# Editing a nanobody against a bacterial biotin carrier protein

The surface this nanobody covers is a patch of strands and loops, where exposed methionine, isoleucine, proline and valine side chains lie among charged ones. It belongs to a bacterial biotin carboxyl carrier protein, a subunit of acetyl-CoA carboxylase.

Target sequence: MADTKICSDISGSIWKVLVNIGDKIEAEVPLVILESMKMEIPVVSSDPGVVVEIYVAVGDAVAEGDPILLIRE

Starting nanobody: QVQLQESGGGLVQAGGSLRLSCAASGRTDSIVVMGWFRQAPGKEREFVAAILVKYGTTNYADSVKGRFTISRDNAKNTVYLQMNSLKPEDTAVYYCAALVASHGHGESEYWGQGTQVTVSS

This is the structural model for those sequences.
Amino acid sequence: MADTKICSDISGSIWKVLVNIGDKIEAEVPLVILESMKMEIPVVSSDPGVVVEIYVAVGDAVAEGDPILLIRE
Amino acid sequence: QVQLQESGGGLVQAGGSLRLSCAASGRTDSIVVMGWFRQAPGKEREFVAAILVKYGTTNYADSVKGRFTISRDNAKNTVYLQMNSLKPEDTAVYYCAALVASHGHGESEYWGQGTQVTVSS
Repeated sequence: MADTKICSDISGSIWKVLVNIGDKIEAEVPLVILESMKMEIPVVSSDPGVVVEIYVAVGDAVAEGDPILLIRE
Repeated sequence: QVQLQESGGGLVQAGGSLRLSCAASGRTDSIVVMGWFRQAPGKEREFVAAILVKYGTTNYADSVKGRFTISRDNAKNTVYLQMNSLKPEDTAVYYCAALVASHGHGESEYWGQGTQVTVSS
């Protein structure tokens, strides 16, 4: 099974983390909420899987391309 | 390099409904998220709703949750804000916004000119 790194498409800061390591997640469901330009933006996975690693915590700054989560399909 | 044009604002009675539109043009293939903000006179501009362009996943400010719905046209160039159960407190200029994956080039955020929504009691 391949591990997929979910990366941020934009810069911002982490507003909420909605999952824990070991959680089963569905495609296109909010996993993390990012704040950019005061916009509250969901970060999602394109595929279902299990959360293997969380690279961020609430309050962290992220840049475009930074890893957010690792998902095992 | 993205232009946003809002439409659909106007005067409406409290309890009524209104639908705003935002048409995007230019380099729209790089847009990651579109959303709506509003600014009432004398107040700071506040977030209303966002939609992920690729996946359609939405998020809302608490003050509008359950009353407003953001959606996107299958043509991918237009987003809408359906505003139901309108209150005088919803009176504001509504702005469309877009965030793009700029890859370090140019601006990453774009704004429309705004459309006035006035809710009378």

Residues are numbered sequentially along each chain, not by an antibody scheme. All structures and binding outcomes here come from computation, not measurement. Each candidate is made from, and compared with, the current lead, which at first is the starting nanobody.

## 1. L99A

What happens when L99A shortens a side chain in the binder's CDR3?

The candidate ranks worse and is dropped. Leucine rests against target I10 and M37, which alanine only grazes, so the cost is probably lost hydrophobic contact.

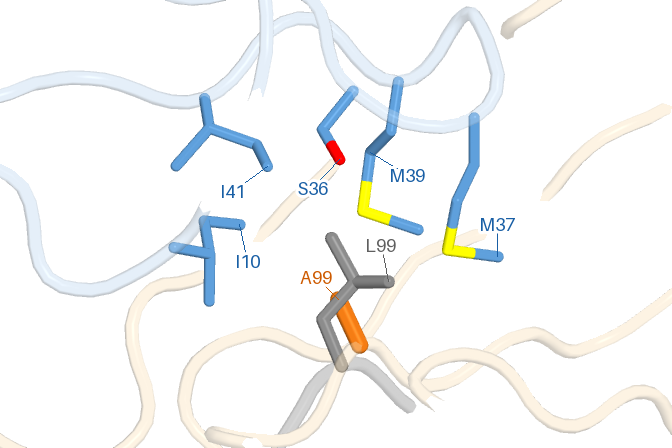
L99A is shown with the old side chain in gray, the new one in orange, and target I10, S36, M37, M39 and I41 in blue. In every panel, a dashed line is a polar contact in that particular model; the description keeps to bonds found in a majority of the models.

## 2. L52M

How does L52M, in CDR2, fare?

The calculation strongly disfavors it, and L52 stays. Leucine lies against target P42 and V44. The methionine variant cannot be placed reliably on the target, so there are no new contacts to explain the result.

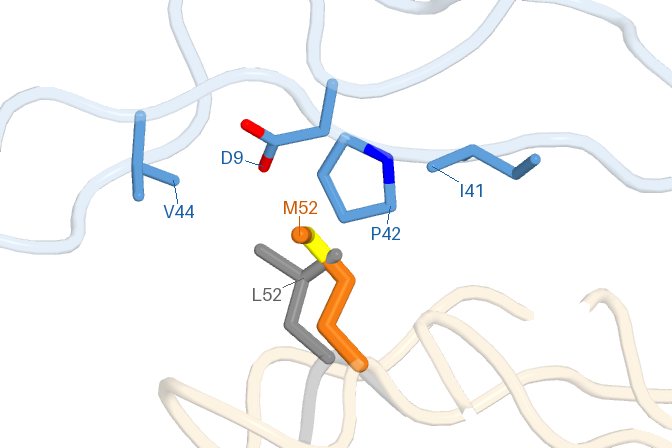
L52M is shown near target D9, I41, P42 and V44.

## 3. A50N

What does A50N, which puts an amide into CDR2, do?

It is expected to give a weaker binder and is set aside. Alanine contacts target M39, whereas asparagine hydrogen-bonds to the backbone of target E40, and binder L99 gains contact with target M39 and I41. These gains do not explain the decline; the amide may be too large to bury comfortably.

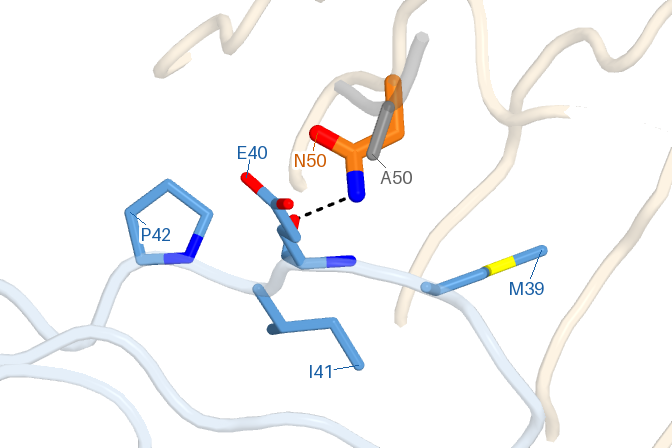
A50N appears beside target M39, E40, I41 and P42.

## 4. L52F

How does an aromatic ring in CDR2, through L52F, compare?

It ranks far worse, leaving the current lead in place. Leucine's fit against target P42 and V44 gives way to a complex too uncertain to interpret. The ring may be the wrong shape for this spot.

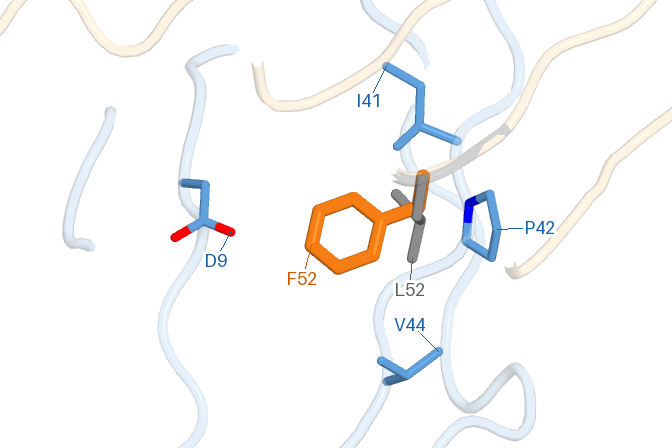
The L52F variant is laid onto the earlier design's pose, with target D9, I41, P42 and V44.

## 5. H103Y

What follows from H103Y in CDR3?

The ranking is about the same, and the edit is not kept. Histidine hydrogen-bonds to target E64 through both backbone and side chain. Tyrosine retains only the backbone bond, suggesting that the side-chain bond contributes little.

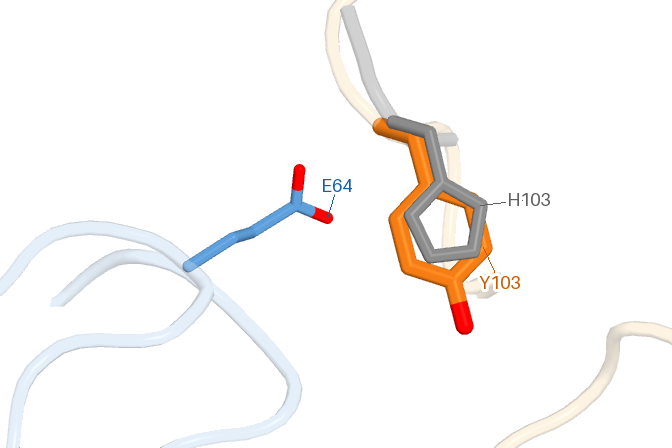
H103Y is shown with target E64.

## 6. A101K

How does the calculation treat A101K, which adds a positive charge to CDR3?

It favors the edit, and this candidate becomes the current lead. Alanine only brushes target D9 and E64. Lysine hydrogen-bonds to the backbone of D9 and lies along E64, forming a salt bridge with it. A long, positive side chain plausibly suits these acidic loops.

Its neighbors also shift. Binder E107 now contacts target I10 and hydrogen-bonds to the backbone and side chain of target S11. Meanwhile, binder V32 loses contact with target I10, binder A50 loses contact with target M39, and binder H103 gives up its side-chain bond to target E64.

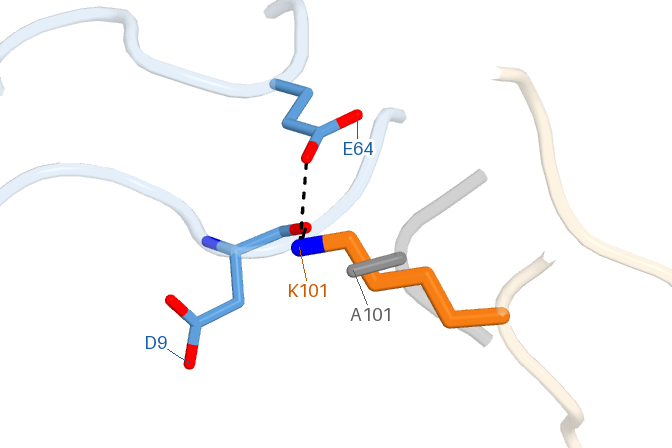
A101K is shown with target D9 and E64.

## 7. N59F

What is the effect of N59F in CDR2?

The candidate is expected to be a much weaker binder and is discarded. Asparagine hydrogen-bonds to the backbone of target E40 and touches target P42. A phenylalanine side chain cannot make that bond, which may matter, but the variant yields no dependable binding geometry to check this against.

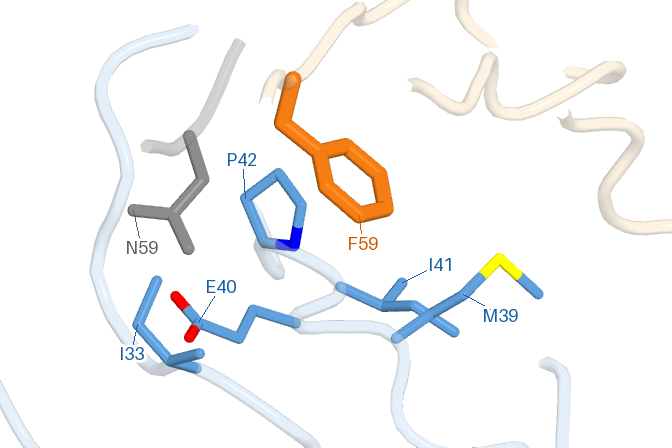
N59F appears with target I33, M39, E40, I41 and P42.

## 8. M34I

Where does M34I, in CDR1, rank?

It is roughly level with the current lead, so M34 remains. Neither side chain makes lasting contact with the target, which fits the neutral result. Binder A50 regains contact with target M39, without evident benefit.

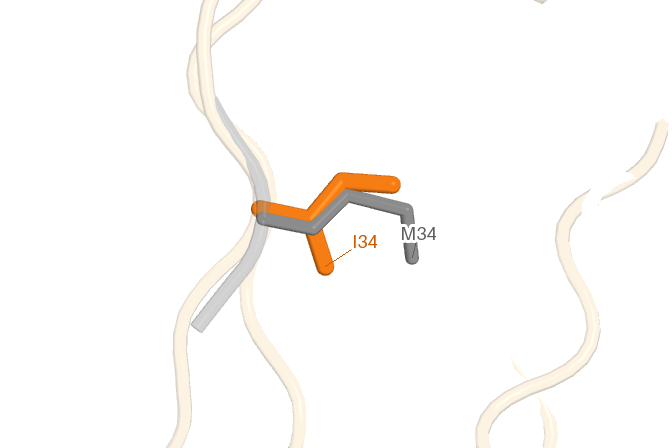
M34I is shown with no target residue close enough to be drawn.

## 9. A50S

What comes of adding a hydroxyl to CDR2 with A50S?

This candidate ranks better and becomes the current lead, carrying A101K as well. Alanine only skims target E40, while serine sits against target M39 and hydrogen-bonds to the E40 backbone. Binder N59 switches its hydrogen bond from that backbone to the E40 side chain.

Asparagine at position 50 reaches the same backbone in candidate 3 yet ranks worse. Serine's likely advantage is that it makes the bond while taking up little room.

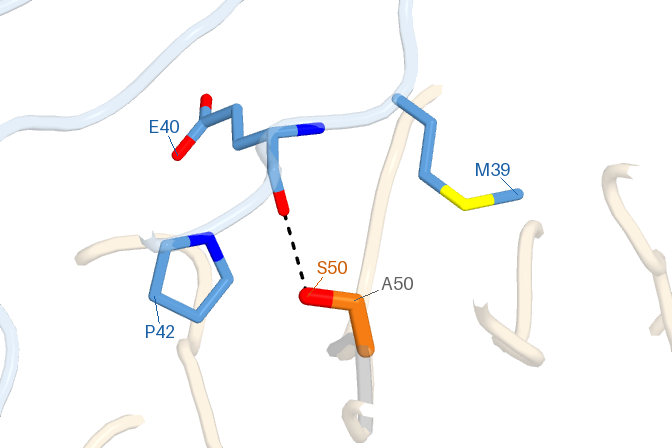
A50S is shown beside target M39, E40 and P42.

## 10. L99A

How does L99A fare with S50 and K101 present?

It ranks far worse, and leucine is retained. Contact with target M37 dwindles to a faint touch on M37 and I10. Binder K101 trades its bond to the target D9 backbone and its salt bridge with target E64 for a salt bridge with D9. Binder V32 gains contact with D9, and binder E107 loses target I10. Leucine may therefore help position the rest of CDR3.

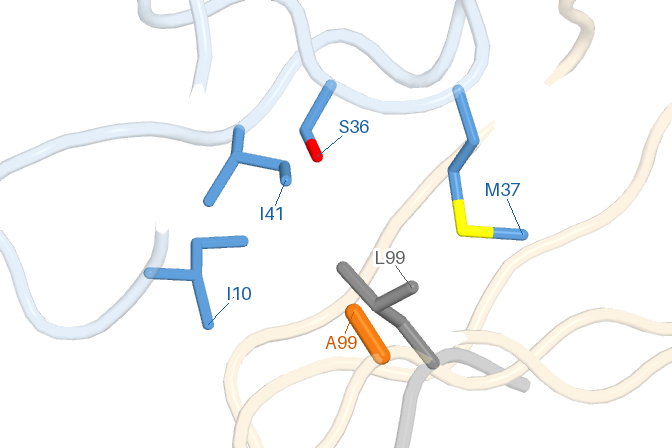
L99A appears with target I10, S36, M37 and I41.

## 11. S50D

What happens when S50D brings a negative charge into CDR2?

The calculation disfavors it, so serine stays. Aspartate loses serine's hold on target M39 and the E40 backbone, making only glancing contact from M39 to P42. Binder F47 also loses target M39. A carboxylate is probably unwelcome among hydrophobic side chains and near the acidic target E40.

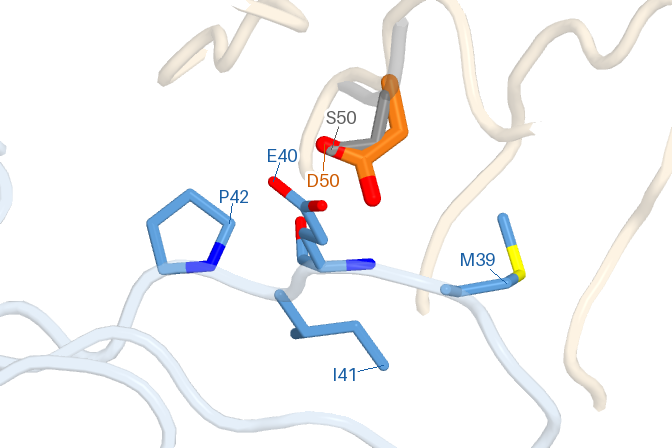
S50D is shown with target M39, E40, I41 and P42.

## 12. S50L

What about a hydrophobic side chain there, with S50L?

A weaker binder is expected, and the edit is dropped. Leucine presses against target E40, I41 and P42 but lacks serine's backbone bond and contact with target M39. Binder N59 moves its bond from the side chain of target E40 back to the backbone. The added bulk apparently cannot replace a small hydrogen-bonding group.

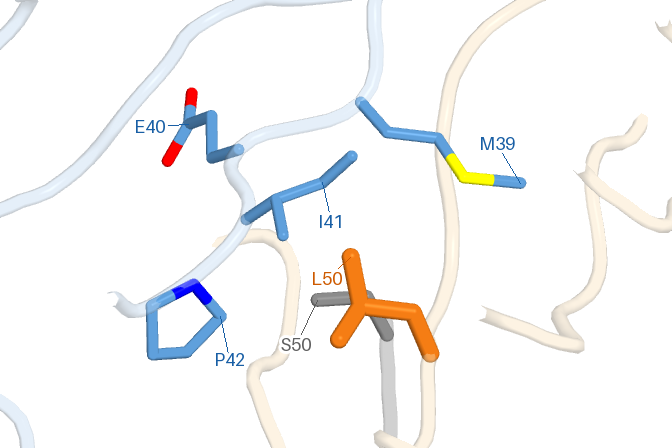
S50L is shown beside target M39, E40, I41 and P42.

## 13. S50N

How does S50N, exchanging one polar side chain for another, compare?

It is strongly disfavored, and the current lead stands. Asparagine keeps the bond to the backbone of target E40, and binder N59 bonds there too, but both position 50 and binder F47 lose contact with target M39. Every side chain larger than serine tried here ranks worse, which points to limited space.

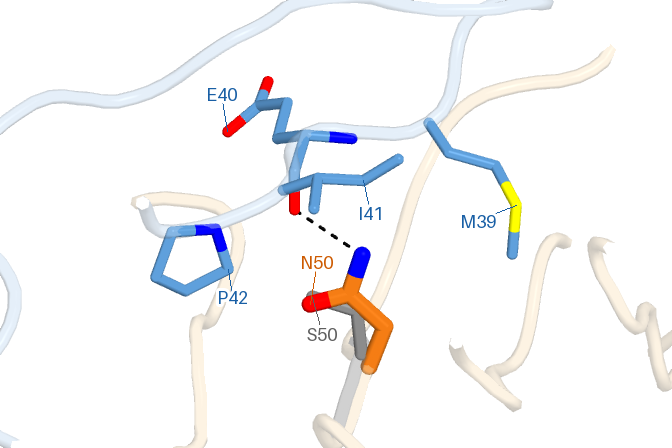
S50N appears with target M39, E40, I41 and P42.

## 14. L99W

What does enlarging a CDR3 side chain with L99W do?

The candidate ranks far worse and is not kept. Where leucine contacts target M37, tryptophan spreads over target I10, S36, M37 and M39 and hydrogen-bonds to the backbone and side chain of S36. However, binder S50 loses target M39, and binder K101 loses its bond to target D9 and its salt bridge with target E64. The ring seems to win its contacts by disturbing more useful ones.

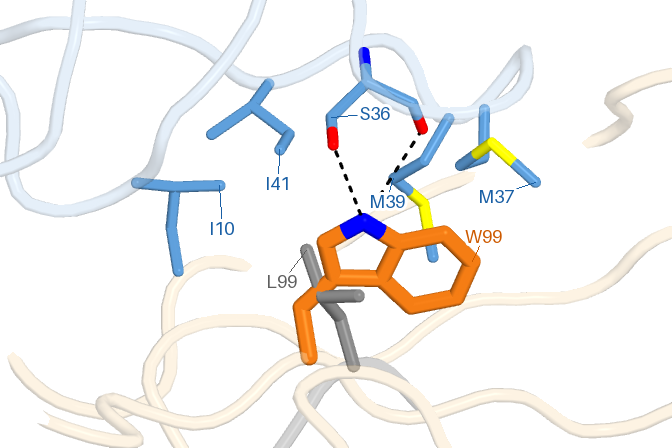
L99W is shown among target I10, S36, M37, M39 and I41.

## 15. V33L

How does the calculation respond to V33L, one extra carbon in CDR1?

It heavily disfavors the edit, so valine remains. Valine touches target M39 and I41, whereas leucine keeps only I41. Binder F47 and S50 also lose target M39, and binder L99 shifts from target M37 to M39 and I41. The longer side chain probably upsets the close fit around M39.

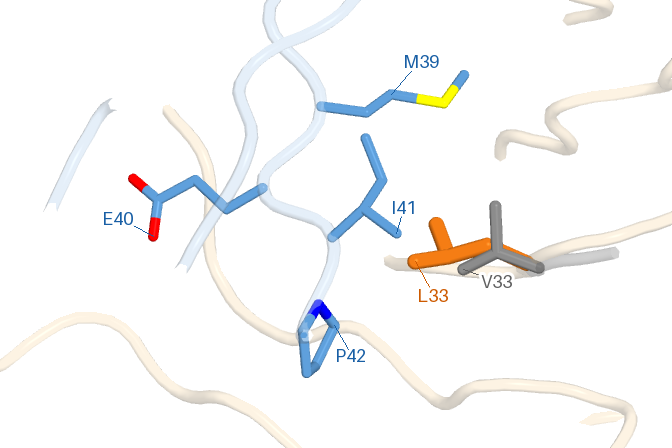
V33L is shown with target M39, E40, I41 and P42.

## 16. E109L

What results when E109L removes a charge from CDR3?

The candidate is expected to be a stronger binder and becomes the current lead, keeping S50 and K101. Both glutamate and leucine lie against target M37, but a nonpolar side chain is plausibly the better partner for methionine. Binder framework residue E44 also gains a salt bridge with target K38, which may contribute, while binder L99 loses contact with target M37.

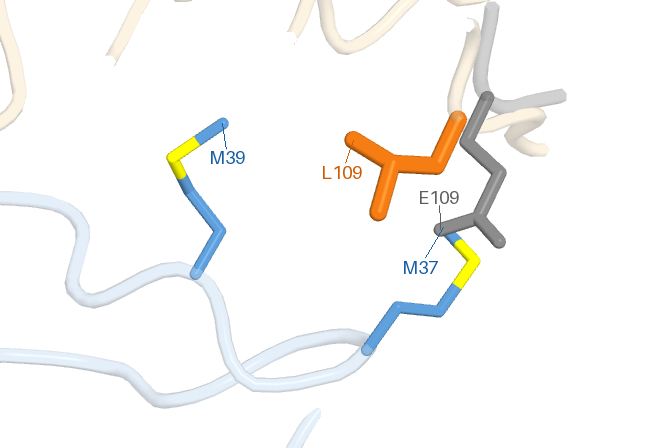
E109L appears beside target M37 and M39.

## 17. L52F

Where does L52F rank when made on this current lead?

It ranks far worse, and L52 is kept. Phenylalanine retains leucine's contact with target P42 but not with target V44. Binder N59 also loses target P42, and binder L99 loses target I10. Since methionine fares badly here too, the site seems to select for leucine's shape beyond simple hydrophobicity.

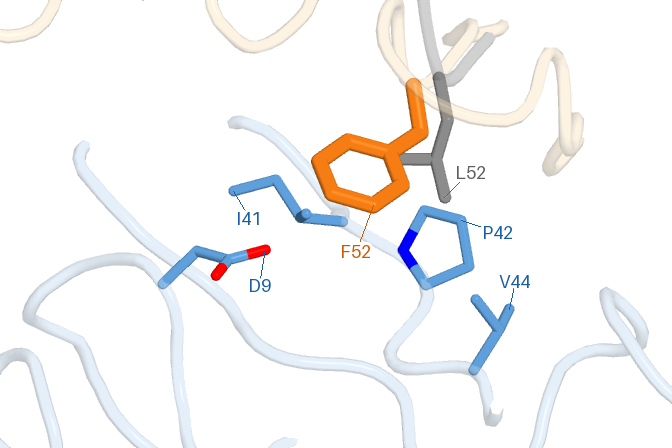
L52F is shown near target D9, I41, P42 and V44.

## 18. T57I

What is the outcome of T57I, which keeps a branched side chain in CDR2?

A much weaker binder is predicted, and threonine stays. Both residues contact target P30, P42 and V44, but isoleucine merely rests against target E28, where threonine hydrogen-bonds to the backbone. Binder L52, Y55 and L99 also lose target V44, S46 and I10, respectively. The hydroxyl probably anchors this part of CDR2.

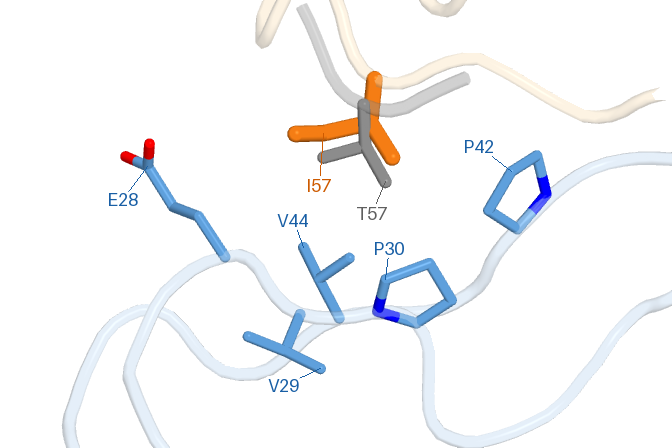
T57I is shown with target E28, V29, P30, P42 and V44.

## The resulting design

The best design overall is candidate 16, which carries A50S, A101K and E109L. It ranks far better than the starting nanobody, and its interface is predicted with confidence.

Final sequence: QVQLQESGGGLVQAGGSLRLSCAASGRTDSIVVMGWFRQAPGKEREFVASILVKYGTTNYADSVKGRFTISRDNAKNTVYLQMNSLKPEDTAVYYCAALVKSHGHGESLYWGQGTQVTVSS

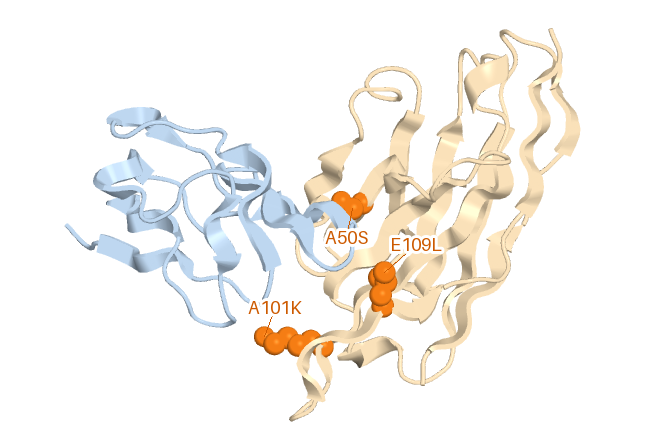
The whole final complex is shown with the target in pale blue, the binder in pale orange, and the side chains changed by A50S, A101K and E109L as orange spheres.

## What this target wants from a binder

The predictions favor a close, mostly hydrophobic fit around target M39, supplied by binder V33, F37, F47 and S50. Position 50 does best as a small hydrogen-bonding residue that reaches the target E40 backbone. Further along CDR2, L52, Y55 and T57 cover the patch around target V44, while T57 and N59 add hydrogen bonds to target E28 and E40.

In CDR3, the predictions favor medium-sized hydrophobic side chains, with L99 against target I10 and L109 against target M37, and a long, positive one at 101 facing target D9 and E64. Binder positions 34 and 103 tolerate the edits tried without gaining from them.

The calculation disfavors enlarging binder V33 or S50, shrinking or enlarging L99, reshaping L52, and replacing T57 or N59 with a nonpolar residue. Added contacts appear to be of little use when they dislodge the neighbors already holding the target.